User: The target is a bacterial quercetin 2,3-dioxygenase C-terminal cupin domain-containing protein, and the binder is an antibody Fv. Every structure and binding effect discussed here is computed; none is measured. H: and L: mark the binder's heavy and light chains, each numbered sequentially.
Target sequence: MVPDREGIAPRYEQKTFPDADKRGRLRLVGSSDGRDGSVVIHQDVELFAAILNAGEQVTLPLSTGRKAWLQVVRGTVAMNGQELDVGDGAAIEGEPTLTATAKVDGTEILVFDLP
Starting binder, the first baseline: VH: DVQLQESGPSLVKPSQTLSLTCSVTGDSIKNKGWSWIRKFPGNRLEYMGYVAIAGNPAYNPSLKSRISITRDTSKNQYYLDLNSVTTEDTATYYCANKTGTYWGQGTLVTVSA VL: DIVLTQSPATLSVTPGNSVSLSCRASQSIDPYLHWYQQKSHESPRLLIKYATTRLSGIPSRFSGSGSGTDFTLSINSVETEDFGMYFCQQALERLRTFGGGTKLEIK

The predicted pose of the binder on its target:
């Protein structure tokens, strides 16, 4: 899934999403139907982006049978207790919630909700 | 705590492949990303690349396709292969975790005919 | 490529005096700048991460400052064990880069 997720990330980057929309929250930026102004992804995937200052936390509830992948674009985040920095990504499977807490100001993450 | 130790040859001939091993103790290598860094004569540091937590590598473009960084989680080791070496690859090679808080002691590799 | 330019290349100081080491980036990398110390025959040691955050166990005489493209490592009252090489490193991108280093030596 990592290569497919990377392909989706460049398409997200081609459409501008203001930082204010992503500040302190998970903003839907990609979906199969383009809802909420998101980029249309022709896969069963939802893509979220967040920009977080140190100590800020976001959560993504996971429907039964779905997985999540968090990718660090910049900065440092703790995801369900695991510390990740720029270039890292990690999966969450079999848990009801992805929780991410930024460790440095201006941390930017992408979160994929996957089948 | 976490400790890293480089091992491999100290002398490699030009055009050969330089192969180094980093042995990690005190943590499973699956839990972190791991880097290779080298220091040239004259005290210049070069970040060569890493293997991330998920196992995917990233490489310094200046090394192009000459470099490979891989890991073996069953041995708790990760590796550097640098192909087609020249005397300009003479350096002290360090393994380190990706965030730079743990380093090996370094190993000098000389490339000479 | 993000280029880091460190100055001066060499800094001679009498122990007890204070110094500042400069690192300039070719683009804004704030706060993604780290400082390392490397003494002779030792591995690099991370001193400061994210421009200002001192690592546990690093003496308080070391401090980092700066923003945007201009960063400074300050050492108040240099001690004899502080002599060696100092490198900045950008951590904005996945593939990090180091500055050329500043050698801190006894005057």
């Amino acid at each position: 899934m990592v290569p497919d997720r990377e392909g989706i990330a460049p398409r997200y980057e081609q459409k501008t999403f203001p930082d204010a929309d992503k500040r302190g929250r998970l903003r839907l930026v990609g979906s199969s139907d383009g809802r909420d102004g998101s980029v249309v992804i022709h896969q069963d995937v939802e893509l979220f982006a967040a920009i977080l200052n140190a100590g800020e936390q976001v959560t993504l509830p996971l429907s039964t049978g779905r997985k999540a992948w968090l990718q660090v674009v910049r900065g440092t985040v703790a995801m369900n207790g695991q510390e990740l920095d720029v270039g890292d990504g990690a999966a969450i499977e079999g848990e009801p919630t992805l929780t991410a807490t930024a460790k440095v100001d201006g941390t930017e993450i992408l979160v994929f909700d996957l089948p | 705590d976490v400790q890293l130790q480089e091992s491999g040859p100290s002398l490699v001939k030009p055009s050969q492949t330089l192969s180094l091993t980093c042995s990690v103790t005190g943590d499973s290598i699956k839990n972190k990303g791991w880097s290779w860094i080298r220091k040239f004569p004259g005290n210049r540091l070069e970040y060569m690349g890493y293997v991330a937590i998920a196992g995917n590598p990233a490489y310094n473009p200046s090394l192009k396709s000459r470099i490979s960084i891989t890991r073996d989680t069953s041995k708790n080791q990760y590796y550097l292969d640098l192909n087609s070496v020249t005397t300009e690859d003479t350096a002290t090679y360090y393994c380190a975790n990706k965030t730079g808080t743990y380093w090996g002691q370094g190993t000098l590799v000389t490339v000479s005919a | 490529d993000i280029v880091l330019t460190q100055s001066p290349a060499t800094l001679s100081v009498t122990p007890g005096n204070s110094v500042s080491l400069s690192c300039r980036a070719s683009q804004s990398i704030d706060p993604y700048l780290h400082w390392y110390q490397q003494k002779s025959h030792e591995s690099p040691r991370l001193l400061i991460k994210y421009a200002t955050t001192r690592l546990s166990g690093i003496p308080s005489r070391f401090s980092g400052s700066g923003s945007g493209t201009d960063f400074t490592l300050s050492i108040n009252s240099v001690e004899t064990e502080d002599f060696g090489m100092y490198f900045c490193q950008q951590a904005l991108e996945r593939l990090r880069t180091f500055g050329g280093g500043t050698k801190l030596e006894i005057k």
Take the variant H:Lys98→Arg first. What does the old residue do, and what happens?

Reply: H:Lys98 sits in CDR-H3, where it forms a salt bridge with target Asp85 and hydrogen-bonds to the backbone of target Val86. The replacement is predicted to weaken binding by a large margin, so the baseline stays as it is. The model doesn't place the arginine reliably, so its new contacts are unknown. Since arginine keeps the positive charge, charge alone is probably not enough here; the larger head group may fit poorly.

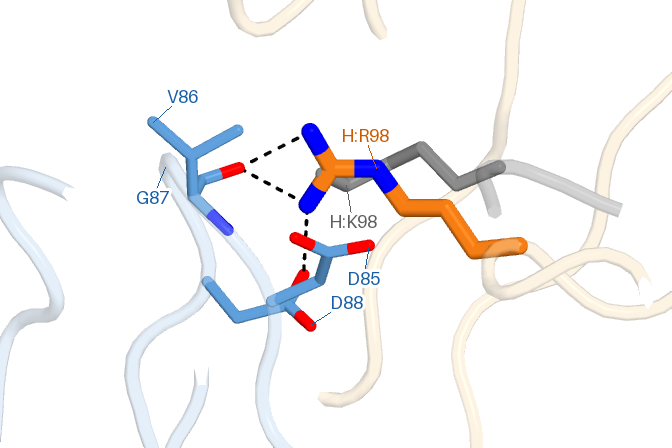
Close-up of H:Lys98→Arg near target Asp85, Val86, Gly87 and Asp88, with the old side chain gray, the new one orange and the target's residues blue. In every panel, a dashed line is a polar contact in that particular model; some don't hold up in repeat predictions, and the text doesn't count them.

User: Next, a double variant: L:Tyr32→Lys with L:Arg94→Lys.

Reply: L:Tyr32, in CDR-L1, lies against target Arg74 and Gly75 and hydrogen-bonds to the backbone of target Gly106. L:Arg94, in CDR-L3, covers target Val86 and Gly87. Predicted binding is far weaker, and neither replacement is kept. Neither lysine gets a dependable position. A likely contributor is the lysine at L:32, which swaps an aromatic ring for a positive charge close to target Arg74, but the pair can't be split.

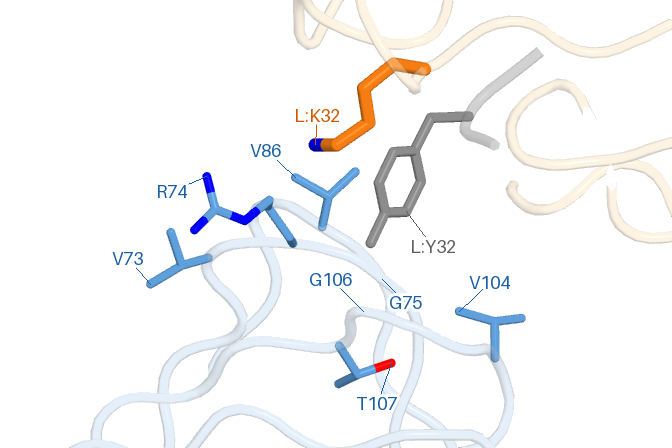
Close-up of L:Tyr32→Lys near target Arg74, Gly75, Val104 and Gly106.

User: What if L:Tyr32 becomes aspartate instead, as in L:Tyr32→Asp together with H:Ala54→Asp?

Reply: The tyrosine's contacts are those just described. H:Ala54, in CDR-H2, rests against target Trp69. This variant also comes out far behind in the prediction, leaving the baseline unchanged. Neither aspartate is confidently placed. Here the charge at L:32 is opposite to that of target Arg74, yet the result is still poor, which may reflect the missing ring. The second aspartate could equally be at fault.

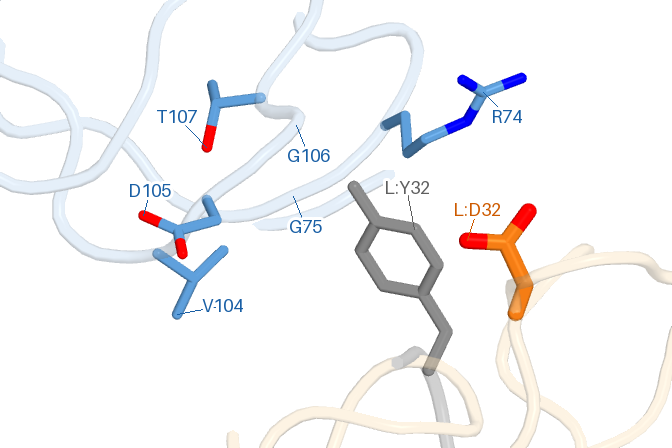
Close-up of L:Tyr32→Asp near target Arg74, Gly75, Val104, Asp105 and Gly106.

User: Consider a subtler pair, H:Ile53→Val and L:Ala91→Ile.

Reply: H:Ile53, in CDR-H2, sits against target Asp88, while L:Ala91, in CDR-L3, makes only slight contact with target Val86. The pair is predicted to be strongly deleterious, and the baseline holds. The new side chains can't be located with confidence. One replacement trims a greasy side chain and the other enlarges one, so a local misfit is possible, though the contacts don't show where.

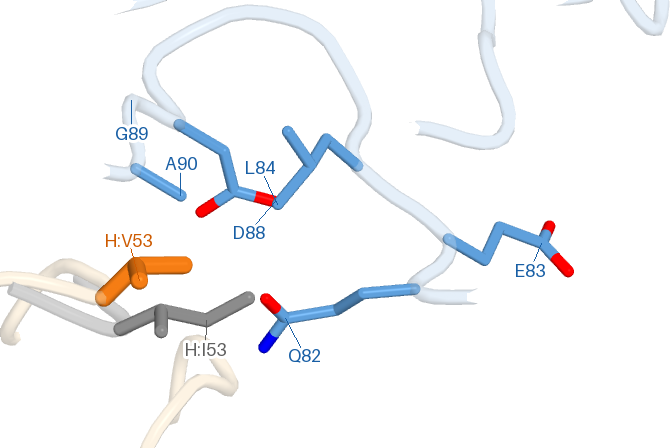
Close-up of H:Ile53→Val, laid onto the earlier design's pose, near target Gln82, Glu83, Leu84 and Asp88.

User: Back at H:98, the next variant is H:Lys98→Asp with L:Glu93→Asp.

Reply: H:Lys98 supplies the salt bridge to target Asp85 and the hydrogen bond to the backbone of target Val86; L:Glu93, in CDR-L3, just grazes target Val86. The prediction is much weaker binding, so both positions keep their residues. No trustworthy placement emerges for either aspartate. The likelier culprit is at H:98, where a negative charge would now face target Asp85, whereas L:Glu93→Asp only shortens an acid. That remains an inference from a paired variant.

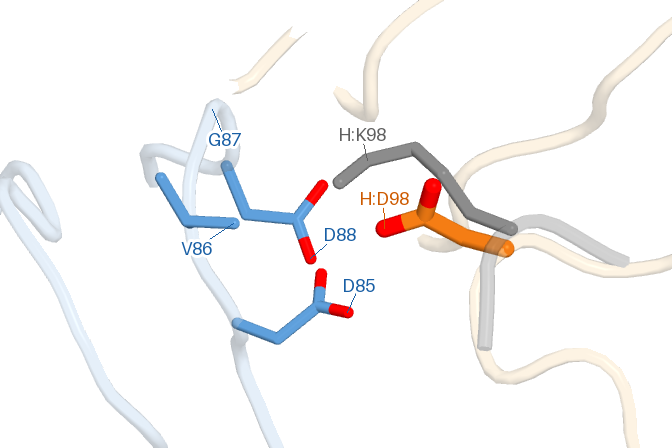
Close-up of H:Lys98→Asp, laid onto the earlier design's pose, near target Asp85, Val86, Gly87 and Asp88.

User: How about L:Pro31→Glu combined with L:Tyr32→Gly?

Reply: Both are in CDR-L1. L:Pro31 lightly touches target Val104 and Asp105, next to the tyrosine's contacts with target Arg74, Gly75 and Gly106. The variant is predicted to bind far more weakly and is dropped. Its new contacts are unresolved. Two plausible costs coincide: glutamate puts a negative charge near target Asp105, and glycine removes the whole ring.

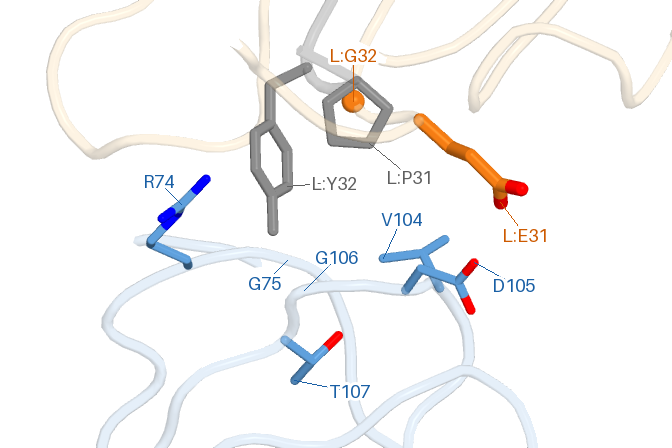
Close-up of L:Pro31→Glu and L:Tyr32→Gly near target Arg74, Gly75, Val104, Asp105 and Gly106.

User: Then L:Leu92→Asp with L:Arg96→Tyr, both in CDR-L3?

Reply: L:Leu92 has marginal contact with target Arg74 and Val86. L:Arg96 makes a salt bridge with target Asp85. Predicted binding is weaker, a clear loss but a smaller one than those so far, and the baseline stands. Where the new side chains go is uncertain. Tyrosine can't replace arginine's positive charge opposite target Asp85, which probably contributes; the share due to L:Leu92→Asp is unknown.

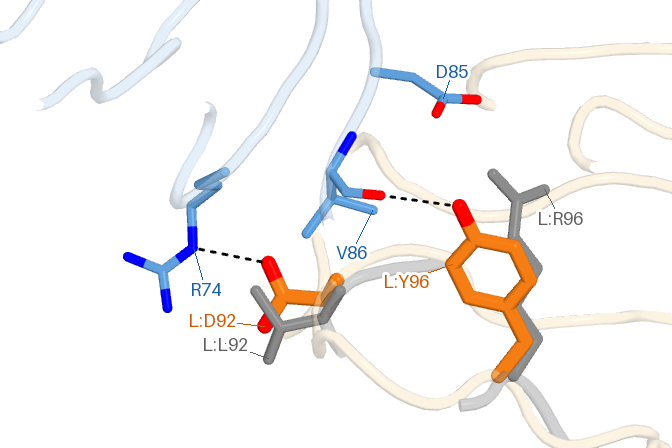
Close-up of L:Leu92→Asp and L:Arg96→Tyr near target Arg74, Asp85 and Val86.

User: Each chain has a Tyr50. What does H:Tyr50→Gln with L:Tyr50→Asn do?

Reply: H:Tyr50, in CDR-H2, only brushes target Gly87. L:Tyr50, in CDR-L2, hydrogen-bonds to target Thr76 and leans on target Val104. Together the replacements are predicted to be severely deleterious, and both tyrosines remain. The prediction gives no dependable view of the new side chains. Each replacement trades an aromatic ring for a smaller polar group, but this pair can't tell which loss matters.

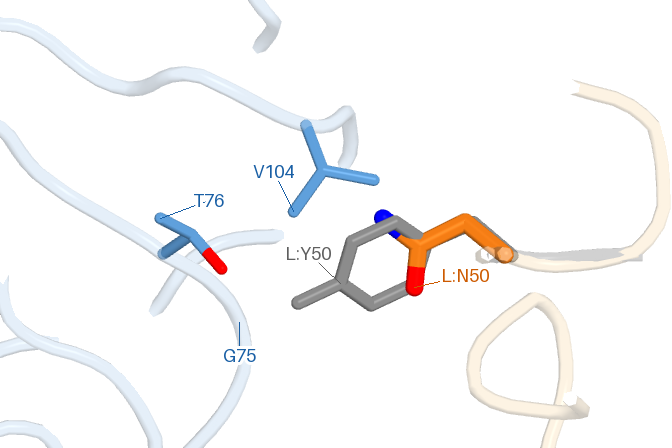
Close-up of L:Tyr50→Asn, laid onto the earlier design's pose, near target Gly75, Thr76 and Val104.

User: Now a single replacement, H:Thr99→Leu.

Reply: H:Thr99, in CDR-H3, sits against target Asp85. The replacement is predicted to be neutral, so it isn't carried forward. Leucine is placed with confidence: it keeps contact with target Asp85 and adds target Glu83. The extra contact probably brings little because a greasy side chain has little to offer two acids.

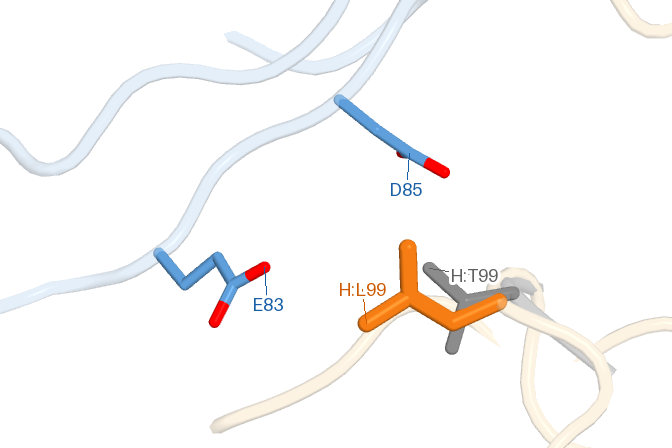
Close-up of H:Thr99→Leu near target Glu83 and Asp85.

User: What about H:Ala58→Tyr paired with L:Leu92→Asp?

Reply: H:Ala58, in CDR-H2, has no lasting contact with the target, and L:Leu92 makes the slight contacts with target Arg74 and Val86 noted earlier. This variant comes out behind in the prediction, by a plain rather than large margin, and the baseline is retained. Neither new side chain is reliably positioned. Putting a charge where leucine touches target Val86 may hurt, but the bulky tyrosine is an equally open explanation.

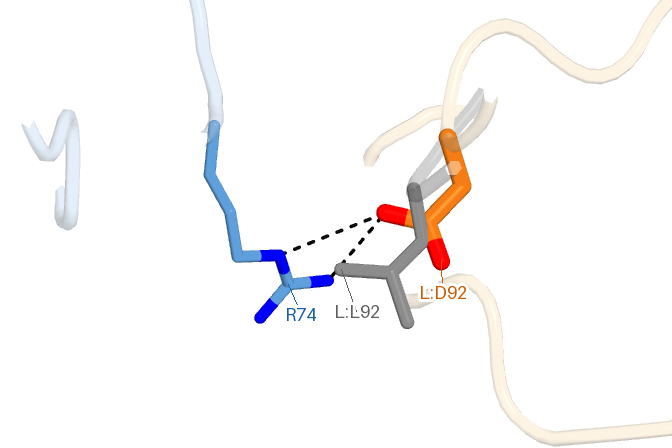
Close-up of L:Leu92→Asp near target Arg74.

User: And H:Tyr50→His alone?

Reply: The old tyrosine has only that faint contact with target Gly87. Even so, predicted binding is much weaker, and H:Tyr50 stays. The histidine has no reliable placement. So slight a contact doesn't explain so large a loss. What the variant does show is that this position is sensitive on its own, even to another aromatic residue, though a smaller and more polar one.

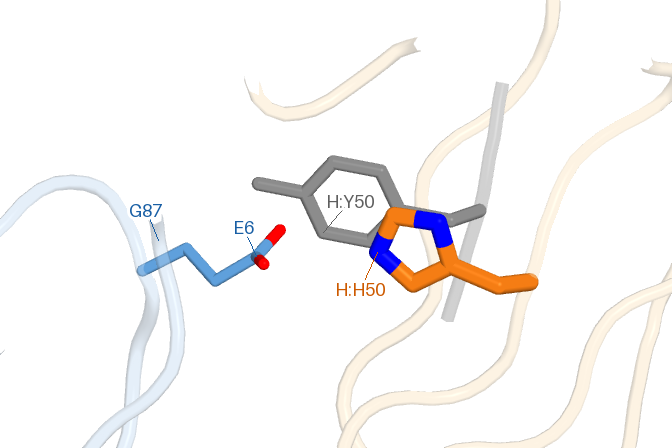
Close-up of H:Tyr50→His near target Glu6 and Gly87.

User: Return to H:99. Does H:Thr99→Val behave differently from leucine?

Reply: The starting point is the same threonine against target Asp85. Valine makes essentially no difference to predicted binding, and the baseline keeps threonine. The new side chain touches target Asp85 only faintly. Valine is close to threonine in size but lacks its hydroxyl, so that hydroxyl probably contributes little in this baseline.

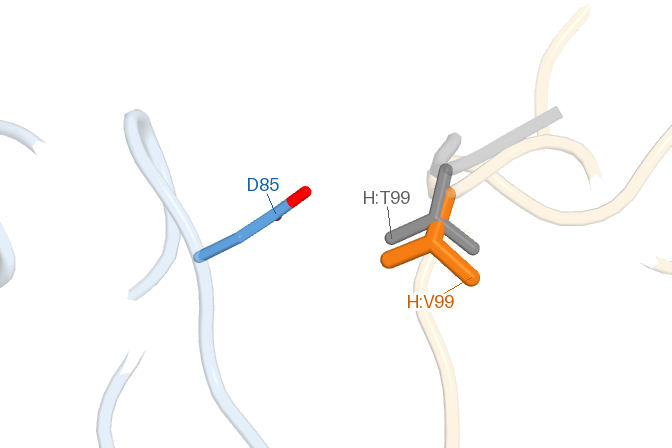
Close-up of H:Thr99→Val near target Asp85.

User: Next come H:Ala52→Asn and L:Tyr50→Leu.

Reply: H:Ala52, in CDR-H2, skims target Gly87 and Asp88. L:Tyr50 has its hydrogen bond to target Thr76 and its contact with target Val104. The pair is predicted to weaken binding greatly, so neither replacement is adopted. The modelled positions of both are too uncertain to read. Asparagine is larger and more polar than alanine and may crowd its spot, but the leucine can't be cleared of blame.

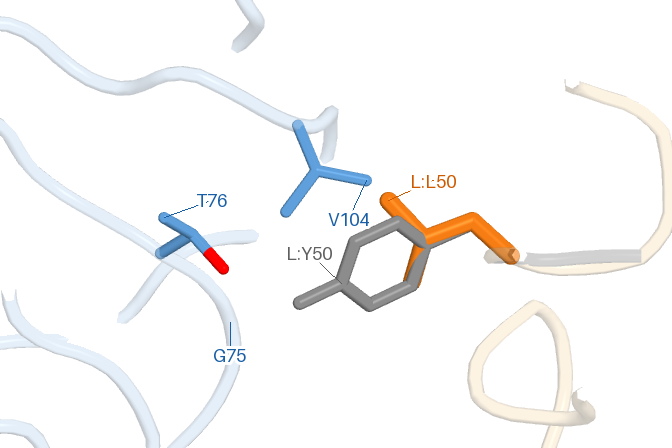
Close-up of L:Tyr50→Leu, laid onto the earlier design's pose, near target Gly75, Thr76 and Val104.

User: Try L:Tyr50→Gly with L:Arg94→Lys.

Reply: The old residues are the tyrosine that bonds to target Thr76 and the arginine that covers target Val86 and Gly87. This variant is predicted to bind more tightly, and both replacements enter the baseline. Glycine has no steady contact with the target, and lysine keeps only target Gly87. The gains appear on the heavy chain, around target Glu83: a backbone-to-backbone hydrogen bond from H:Asn31, contact from H:Lys32 and a hydrogen bond from H:Asn97. H:Ala54 loses target Trp69. The new contacts with target Glu83 may explain the improvement, but which replacement brings them about is unknown.

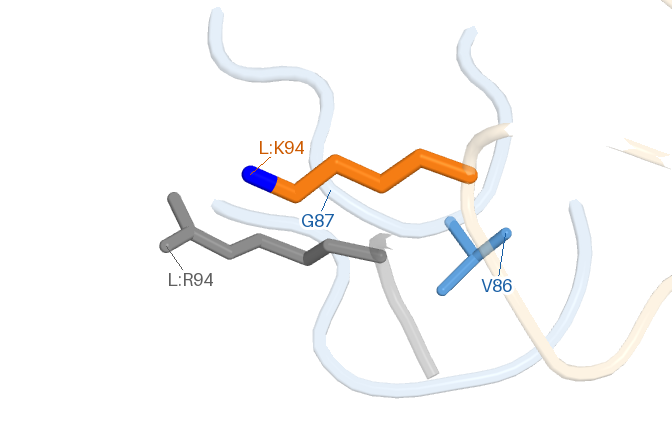
Close-up of L:Arg94→Lys near target Val86 and Gly87.

User: From that baseline, what do H:Ala58→Glu and L:Lys94→Arg do?

Reply: H:Ala58 still lacks a steady contact, and L:Lys94 rests on target Gly87. The variant comes out ahead in the prediction, so the baseline now carries H:Glu58 and has its original arginine back at L:94, alongside L:Gly50. The glutamate gains no steady contact; the arginine sits against target Val86 instead of Gly87, and H:Thr99 loses target Asp85. These contacts don't account for the gain, nor can it be assigned to either replacement.

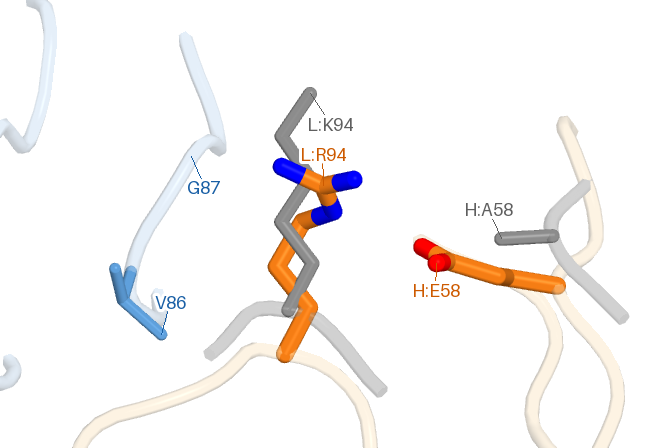
Close-up of H:Ala58→Glu and L:Lys94→Arg near target Val86 and Gly87.

User: Now L:Tyr32→Phe, by itself.

Reply: In this baseline L:Tyr32 touches target Arg74, Gly75 and Val104 and hydrogen-bonds to the backbone of target Gly106. Removing the hydroxyl is predicted to be beneficial, and phenylalanine joins the baseline. The ring keeps all three contacts and now touches target Gly106 as well, in place of the hydrogen bond. L:Leu92 gains target Arg74, while H:Lys98 and L:Lys49 lose some packing, against target Asp85 and Val104. Because this is a single replacement, the gain belongs to it: the ring probably matters more here than the hydroxyl.

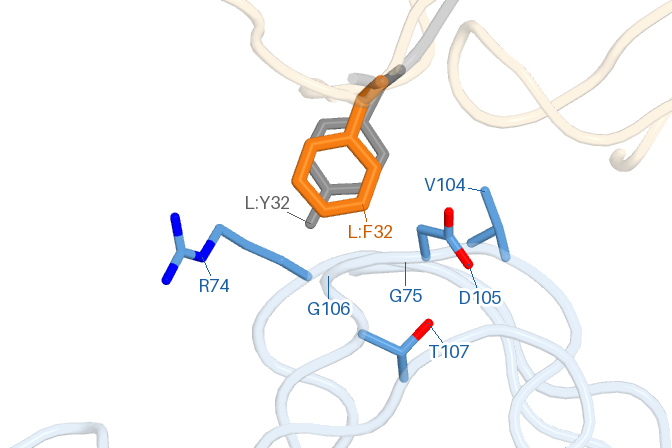
Close-up of L:Tyr32→Phe near target Arg74, Gly75, Val104 and Gly106.

User: Does the new phenylalanine tolerate L:Phe32→Ile, paired with H:Thr99→Tyr?

Reply: L:Phe32 covers target Arg74, Gly75, Val104 and Gly106. H:Thr99 now touches target Thr76 and Glu83 and hydrogen-bonds to the latter. Predicted binding is far weaker, and the baseline keeps both residues. The new side chains aren't placed with confidence. Isoleucine is greasy but not aromatic, and tyrosine is much bulkier than threonine; either change could be responsible.

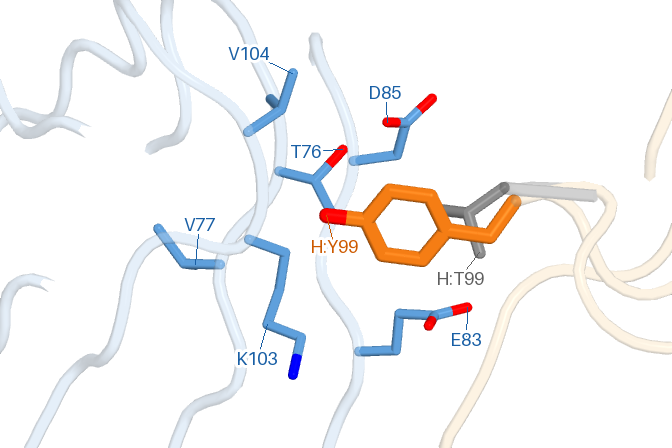
Close-up of H:Thr99→Tyr, laid onto the earlier design's pose, near target Thr76, Glu83, Asp85 and Val104.

User: Which design is the overall best?

Reply: It is the baseline with H:Ala58→Glu, L:Tyr32→Phe and L:Tyr50→Gly. Its predicted binding is far stronger than that of the starting design.
Final binder: VH: DVQLQESGPSLVKPSQTLSLTCSVTGDSIKNKGWSWIRKFPGNRLEYMGYVAIAGNPEYNPSLKSRISITRDTSKNQYYLDLNSVTTEDTATYYCANKTGTYWGQGTLVTVSA VL: DIVLTQSPATLSVTPGNSVSLSCRASQSIDPFLHWYQQKSHESPRLLIKGATTRLSGIPSRFSGSGSGTDFTLSINSVETEDFGMYFCQQALERLRTFGGGTKLEIK

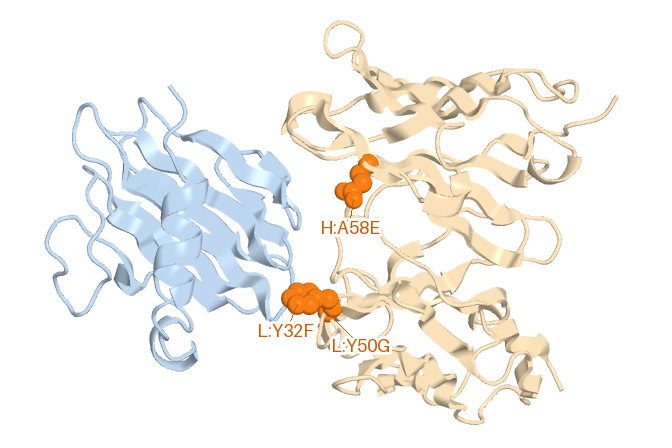
The whole final complex, with the target pale blue, the binder pale orange and the side chains that differ from the start shown as orange spheres.

User: So what does this target want from a binder?

Reply: The predictions favor positive charge facing target Asp85, from H:Lys98 and L:Arg96. At H:98 lysine itself is favored, since even arginine alone does badly. At L:96 the only alternative tried, tyrosine, came with a second replacement, so the case for arginine is less firm.

At L:32 they favor a flat aromatic side chain against target Arg74, Gly75, Val104 and Gly106, with phenylalanine ahead of tyrosine. Lysine, aspartate, glycine and isoleucine all do badly there, though always with a partner.

Target Glu83 is met by polar groups in the final model: the backbone of H:Asn31, and the side chains of H:Lys32, H:Asn97 and H:Thr99. H:99 accepts leucine or valine without clear change in the starting design; tyrosine fails only in a pair.

H:Tyr50 is best left alone, despite its faint contact. H:Ile53, against target Gln82, Leu84 and Asp88, is also worth keeping, though valine was tried only in a pair. At L:50 glycine appears in a better design, while asparagine and leucine appear in poor ones, all in pairs, so the tyrosine's hydrogen bond seems dispensable. L:94 works as arginine or lysine, and the benefit of H:Glu58 remains unexplained.

The predictions advise against acids at H:98, and more tentatively at L:31, L:32 and L:92, where they were tested only in company.